Designing a minibinder against an Ignatzschineriaceae transcriptional regulator

The target is a transcriptional regulator from Ignatzschineriaceae, possibly a single domain of it: MQLSKFTDLGIRVLLLLSGTTDKTLTIADVADRLSVSKNHLTKIVHFMSKQKWVSTIRGKNGGIQLANSPESYKVGYLIRVLEESLHTNHGIVNCHTPRCVLTPACRLPFLLNAAMNQFYSHLDQYSLQDILSYPIEHIIPLKIN

The starting minibinder is: DDLYDKLRMQLDILEFRLEDGEISAEEAYENFREFARQNGMDPDKFGDSPIFKRLRELVRKFQ

Predicted complex (target, then binder):
Amino acid sequence: MQLSKFTDLGIRVLLLLSGTTDKTLTIADVADRLSVSKNHLTKIVHFMSKQKWVSTIRGKNGGIQLANSPESYKVGYLIRVLEESLHTNHGIVNCHTPRCVLTPACRLPFLLNAAMNQFYSHLDQYSLQDILSYPIEHIIPLKIN
Amino acid sequence: DDLYDKLRMQLDILEFRLEDGEISAEEAYENFREFARQNGMDPDKFGDSPIFKRLRELVRKFQ
């Protein structure tokens, strides 16, 4: 099983920002550090701004920062919202396209959903603050203006 | 407003996943139409609106 690229980018952005909570980073700075196109970054930042996870500042020296302290962001919640961002009319398995003849008797969607709830509940024991083993400044110096 | 912002966000997410090869053009087309329908914008009634025009352009790009 693999997290989507949308989720992976979202978590990486939040982790980078968690190490710089007293500063704003420009879109260009974040895109450069994460080796991602500005186009992809703009989409994920817009999504996370609507979730109120990040704040954005427009203008010449605009940027991004976390909206709340890193310890307030539960990992299971973040991943669940990001993975569910592509709204579908089916769950973990598609029982409708094509329609499965076993559907009236099948409990597989129920069992899988219960397991996924436990997965997210386990991850909710951790916050963004718990993910990085050491301070981000030990990785690469940030560009500061 | 709120409805168009939701629809635009869904298209942005679909475009992201199309660019990364996570979904097909056909999957994106059906997903957006169902999402719009669930949010009160029937694709059969509003097919000429800018948001559905953007959907069709996006699908054409990734066929």

All structures and binding outcomes here are computed, not measured.

1. What does D12W do to the binder's first helix, where D12 rests against the target's K43? The swap is predicted to be damaging, and the complex cannot be modelled reliably. Tryptophan may be too bulky here, and it removes a negative charge beside a lysine.

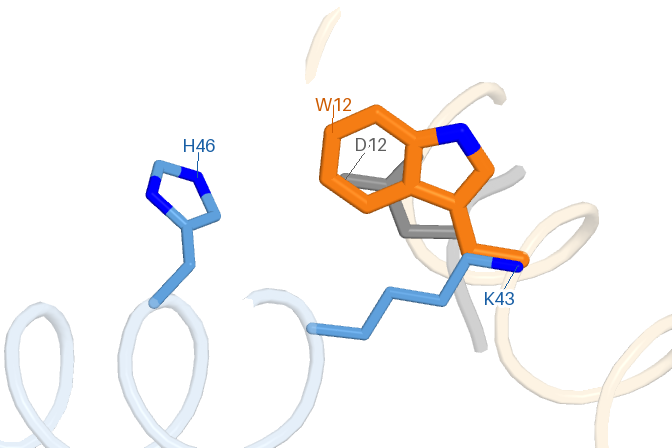
D12W near the target's K43 and H46, with the old side chain gray, the new one orange and target residues blue. These views use one predicted model apiece and draw its polar contacts as dashes; the description keeps to bonds found in a majority of the models.

2. How does M9H/L14Y fare, given that the binder's first-helix M9 touches the target's F47 and K50, and its L14 touches the target's L86? Computed binding goes down, with no dependable placement of the binder. Both swaps put polar groups into greasy contacts, but either could be responsible.

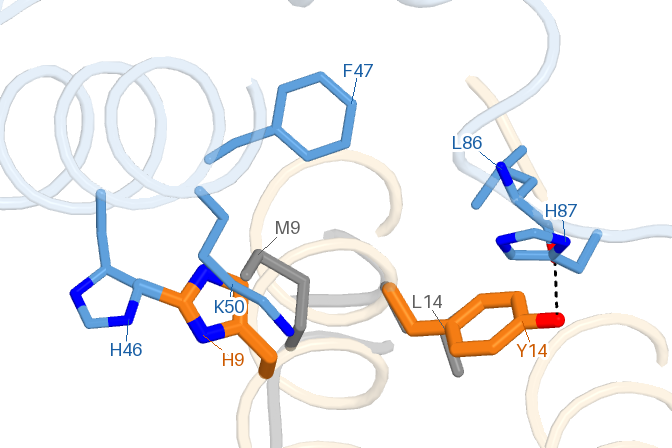
M9H/L14Y with the target's F47, K50 and L86.

3. What about Q10H, at a first-helix glutamine lying against the target's H87? It is predicted to be tolerated, and the starting design remains the current lead. The histidine only grazes the target's S85, and the binder's N31 and F35 lose hold of H87, apparently at little cost.

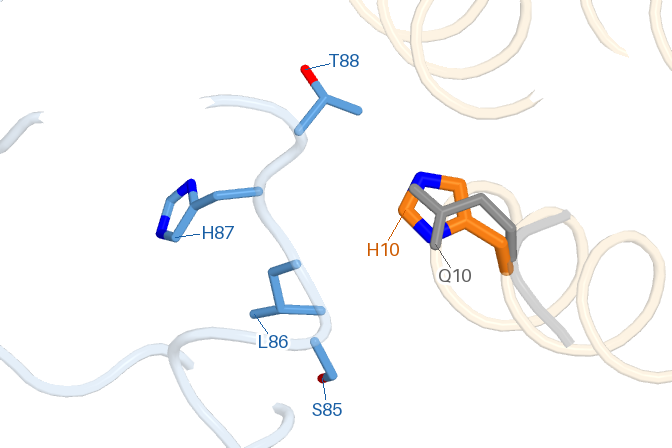
Q10H with the target's S85, L86 and H87.

4. What happens with R17Y, further along the helix, where the arginine leans on the target's L86? The calculation favors it, and it becomes the current lead. Tyrosine keeps that contact, reaches the target's F6 and hydrogen-bonds to its S4. A ring tipped with a hydroxyl probably suits this greasy patch and its polar edge better than a charged chain.

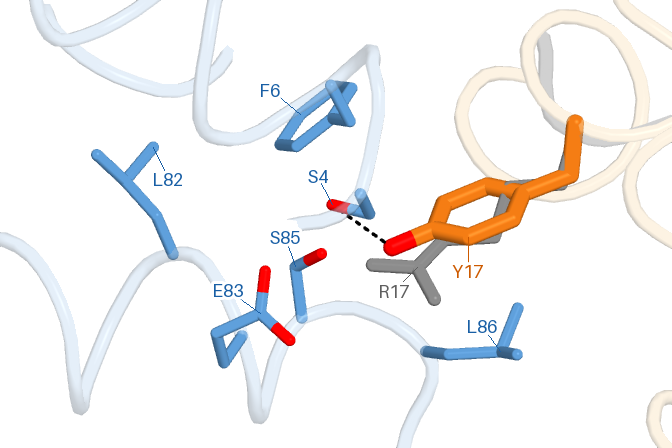
R17Y with the target's S4, F6 and L86.

5. Where does Q10H/D20M leave the design? The binder's Q10 now touches the target's H87 and hydrogen-bonds to its L86 backbone, while first-helix D20 rests on the target's K5. The candidate scores far above the current lead and replaces it. Histidine settles against L86, and methionine spans the target's K5 and H40, plausibly covering more nonpolar surface than aspartate. Q10H alone made little difference earlier, which points toward D20M, but that swap is never tested separately.

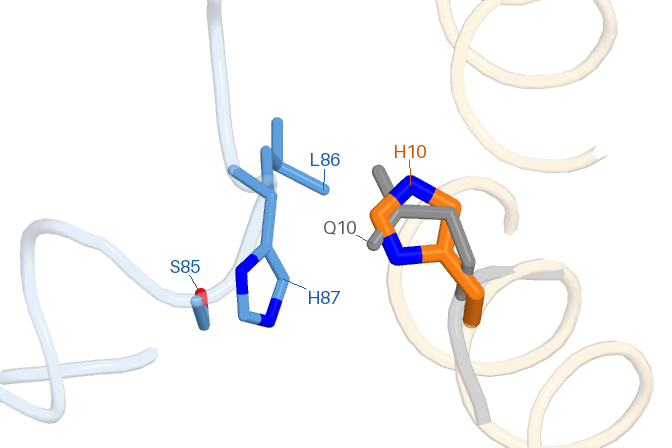
Q10H with the target's S85, L86 and H87.

6. What follows from M9Y, when the binder's methionine lies across the target's H46, F47 and K50? Computed binding falls. Tyrosine still meets H46 and K50 but loses F47, suggesting that a flexible chain fits this surface better than a rigid ring.

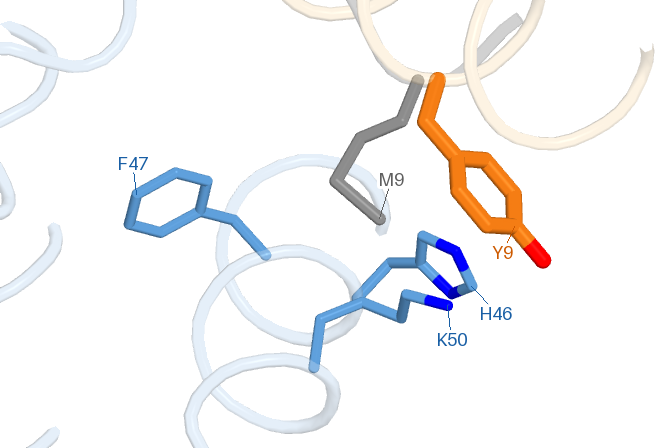
M9Y with the target's H46, F47 and K50.

7. How does H10Y compare with the binder's histidine against the target's L86? It scores about level, so the current lead stays. Tyrosine touches the target's H87 and hydrogen-bonds to its backbone, while the binder's I13 and L14 slip off L86. The gains and losses may cancel.

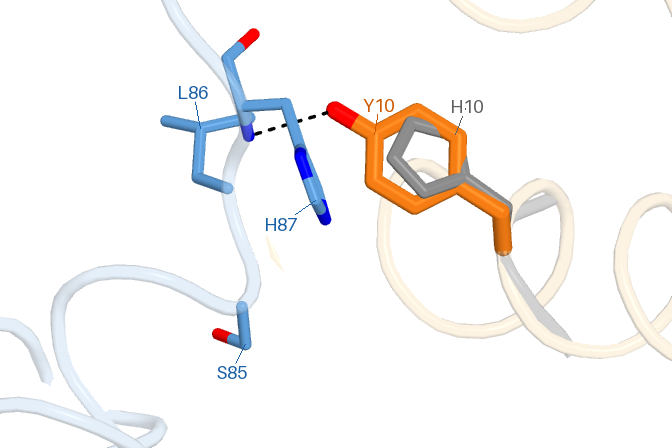
H10Y with the target's S85, L86 and H87.

8. What is the effect of F16M/Y17M in the first helix? The binder's F16 contacts the target's K5, F6, L9 and H40, while its Y17 touches S4, F6 and L86 and hydrogen-bonds to S4 and S85. The pair is strongly disfavored by the calculation. M16 gives up K5 and L9 while reaching the target's K43, and M17 retains only L86. Losing broad ring surfaces and the hydroxyl probably matters, though the swaps cannot be weighed separately.

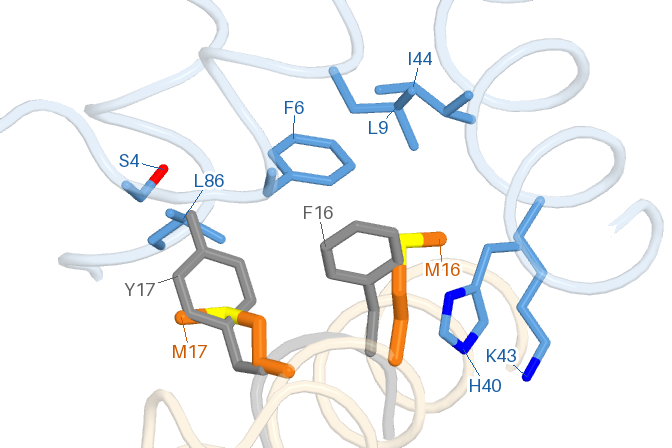
F16M/Y17M with the target's S4, F6, L9, H40 and L86.

9. What comes of E19P, at a first-helix glutamate that hydrogen-bonds to the target's H40 and forms a salt bridge with its K43? Computed binding drops sharply, and no trustworthy arrangement of the complex emerges. Proline can form neither interaction and may also distort the helix.

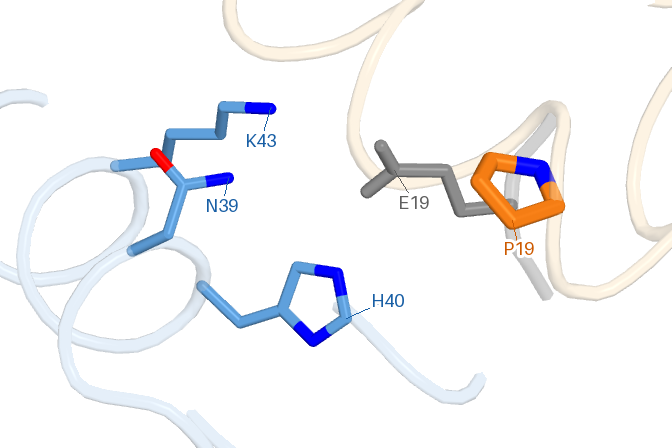
E19P overlaid on the earlier design's pose, with the target's N39, H40 and K43.

10. And E19M, replacing the same partner of the target's H40 and K43? It scores far below the current lead. Methionine touches both residues but makes neither the hydrogen bond nor the salt bridge, so filling the space appears insufficient.

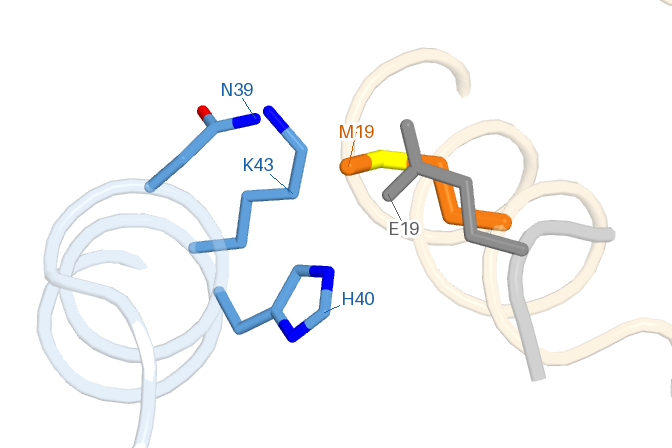
E19M with the target's N39, H40 and K43.

11. How does M9F/Q38Y perform? The binder's M9 sits against the target's H46, F47 and K50, and its second-helix Q38 hydrogen-bonds to the target's N89. The calculation disfavors this candidate. Phenylalanine keeps methionine's partners, whereas Y38 only brushes N89. The lost hydrogen bond, the stiffer ring at position 9, or both could account for it.

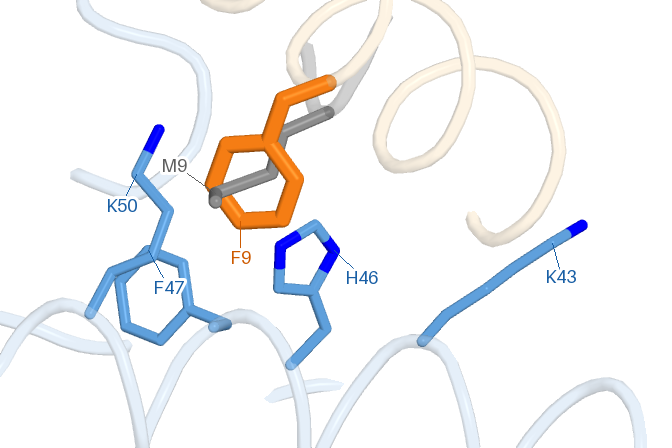
M9F with the target's H46, F47 and K50.

12. What does H10I make of the binder's contact with the target's L86? The swap is predicted to be damaging. Isoleucine leaves L86 and scarcely reaches the target's S85. Its branched, nonpolar shape may fit poorly, although the contacts explain little, since histidine was tolerated with a similarly faint touch in the third candidate.

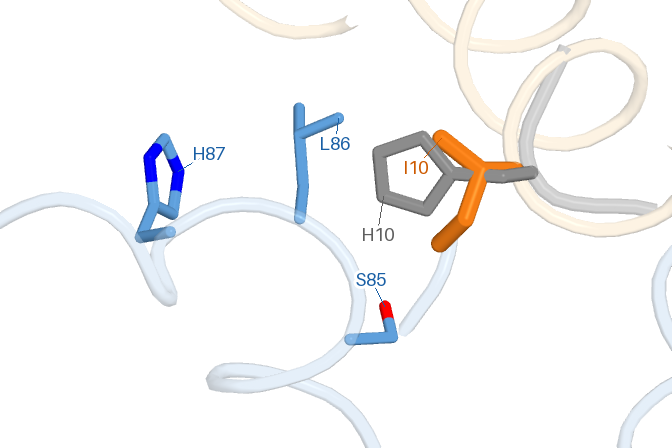
H10I with the target's S85, L86 and H87.

13. What changes with E19D, which shortens the binder's acid facing the target's H40 and K43? It is predicted to be tolerated, without displacing the current lead. Aspartate keeps the hydrogen bond to H40 but loses the salt bridge to K43, suggesting that an acid bonded to H40 matters more than the bridge.

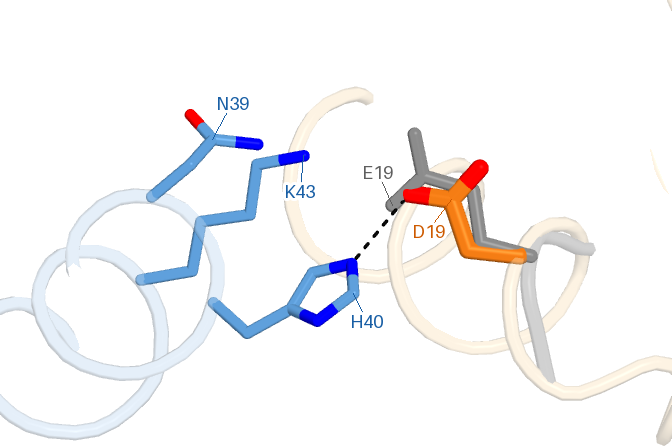
E19D with the target's N39, H40 and K43.

14. How does Y17Q/E22Q turn out? The binder's Y17 engages the target's S4, F6, S85 and L86, while E22, in the following loop, touches the target's S4 and K5 and hydrogen-bonds to the K5 backbone. Computed binding goes down steeply, and the binder's placement becomes uncertain. Losing the ring, the charge near K5, or both may be responsible.

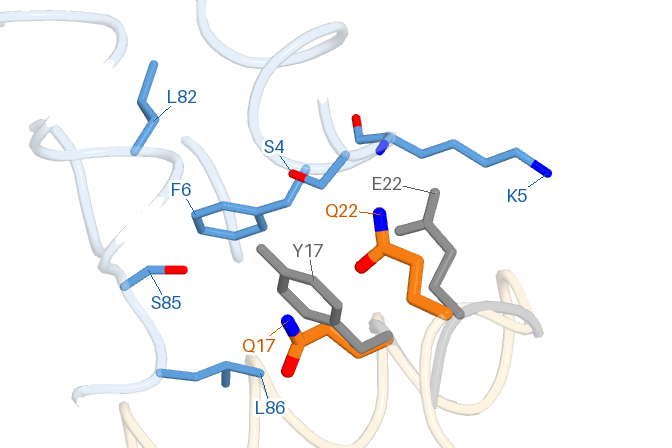
Y17Q/E22Q overlaid on the earlier design's pose, with the target's S4, K5, F6 and L86.

15. What does E19V do in place of the binder's glutamate bonded to the target's H40 and K43? It is predicted to be highly damaging. Valine makes only glancing contact with H40, and its lack of a polar group is the likely reason.

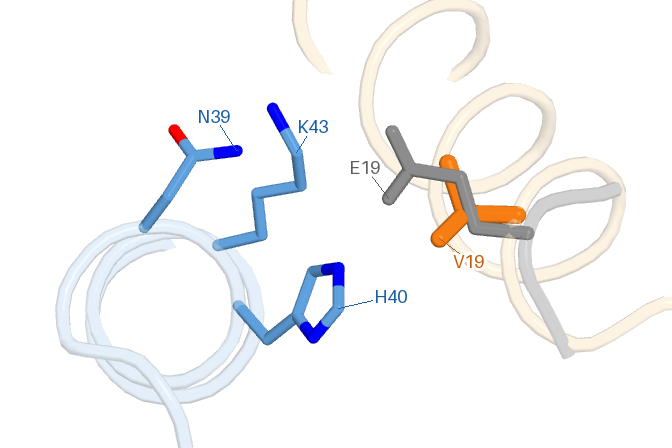
E19V with the target's N39, H40 and K43.

16. What results from D12N/E19R, which changes the binder's D12 beside the target's K43 and its E19 between the target's H40 and K43? The candidate scores far below the current lead. Asparagine only skims the target's K43 and H46, and arginine skims its N39 and H40. Removing acids and adding positive charge near K43 is probably unfavorable, though neither swap is isolated.

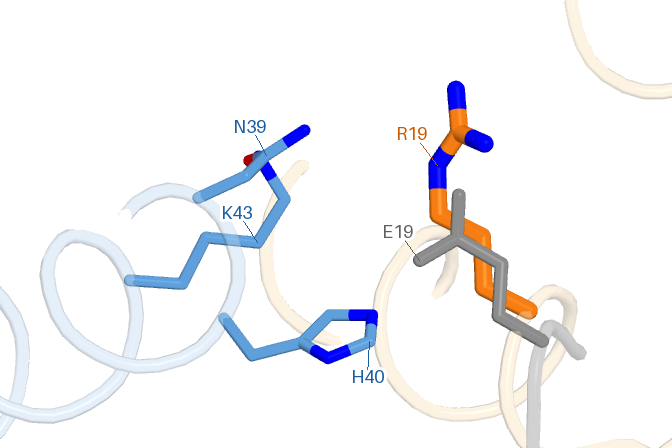
E19R with the target's N39, H40 and K43.

The best design overall is the fifth candidate, which carries Q10H/R17Y/D20M and scores far above the start, with a confidently predicted interface: DDLYDKLRMHLDILEFYLEMGEISAEEAYENFREFARQNGMDPDKFGDSPIFKRLRELVRKFQ

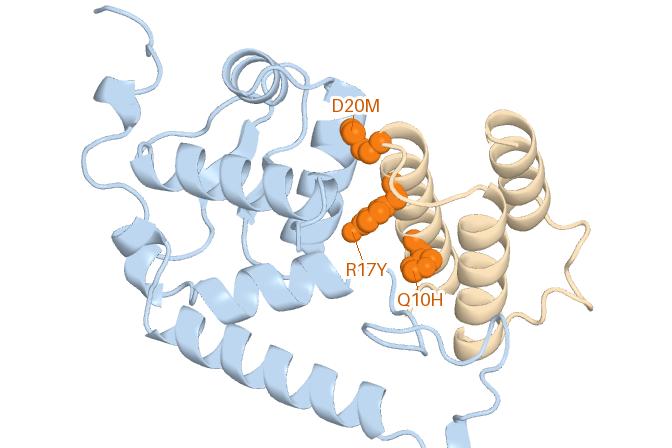
The final complex, with the target pale blue, the binder pale orange and side chains that differ from the start as orange spheres.

The predictions favor a first helix that covers the target's nonpolar F6, L9, F47 and L86, using the binder's I13, L14, F16 and Y17. Tyrosine at 17 also bonds to the target's S4 and S85. Methionine is preferred at binder position 9, against the target's F47, and appears useful at 20, across its K5 and H40. Binder position 19 wants glutamate or aspartate to bond with the target's H40, while position 10 accepts glutamine, histidine or tyrosine. At the edges, the binder's E22 holds the target's K5 backbone, its E15 pairs with K43, and its second helix meets L86, H87 and N89.

The calculations argue against nonpolar residues or proline at binder position 19, tryptophan at 12, tyrosine at 9 and isoleucine at 10. Less certainly, since the evidence comes from paired swaps, they discourage removing the rings at 16 and 17 or bringing positive charge toward the target's K43.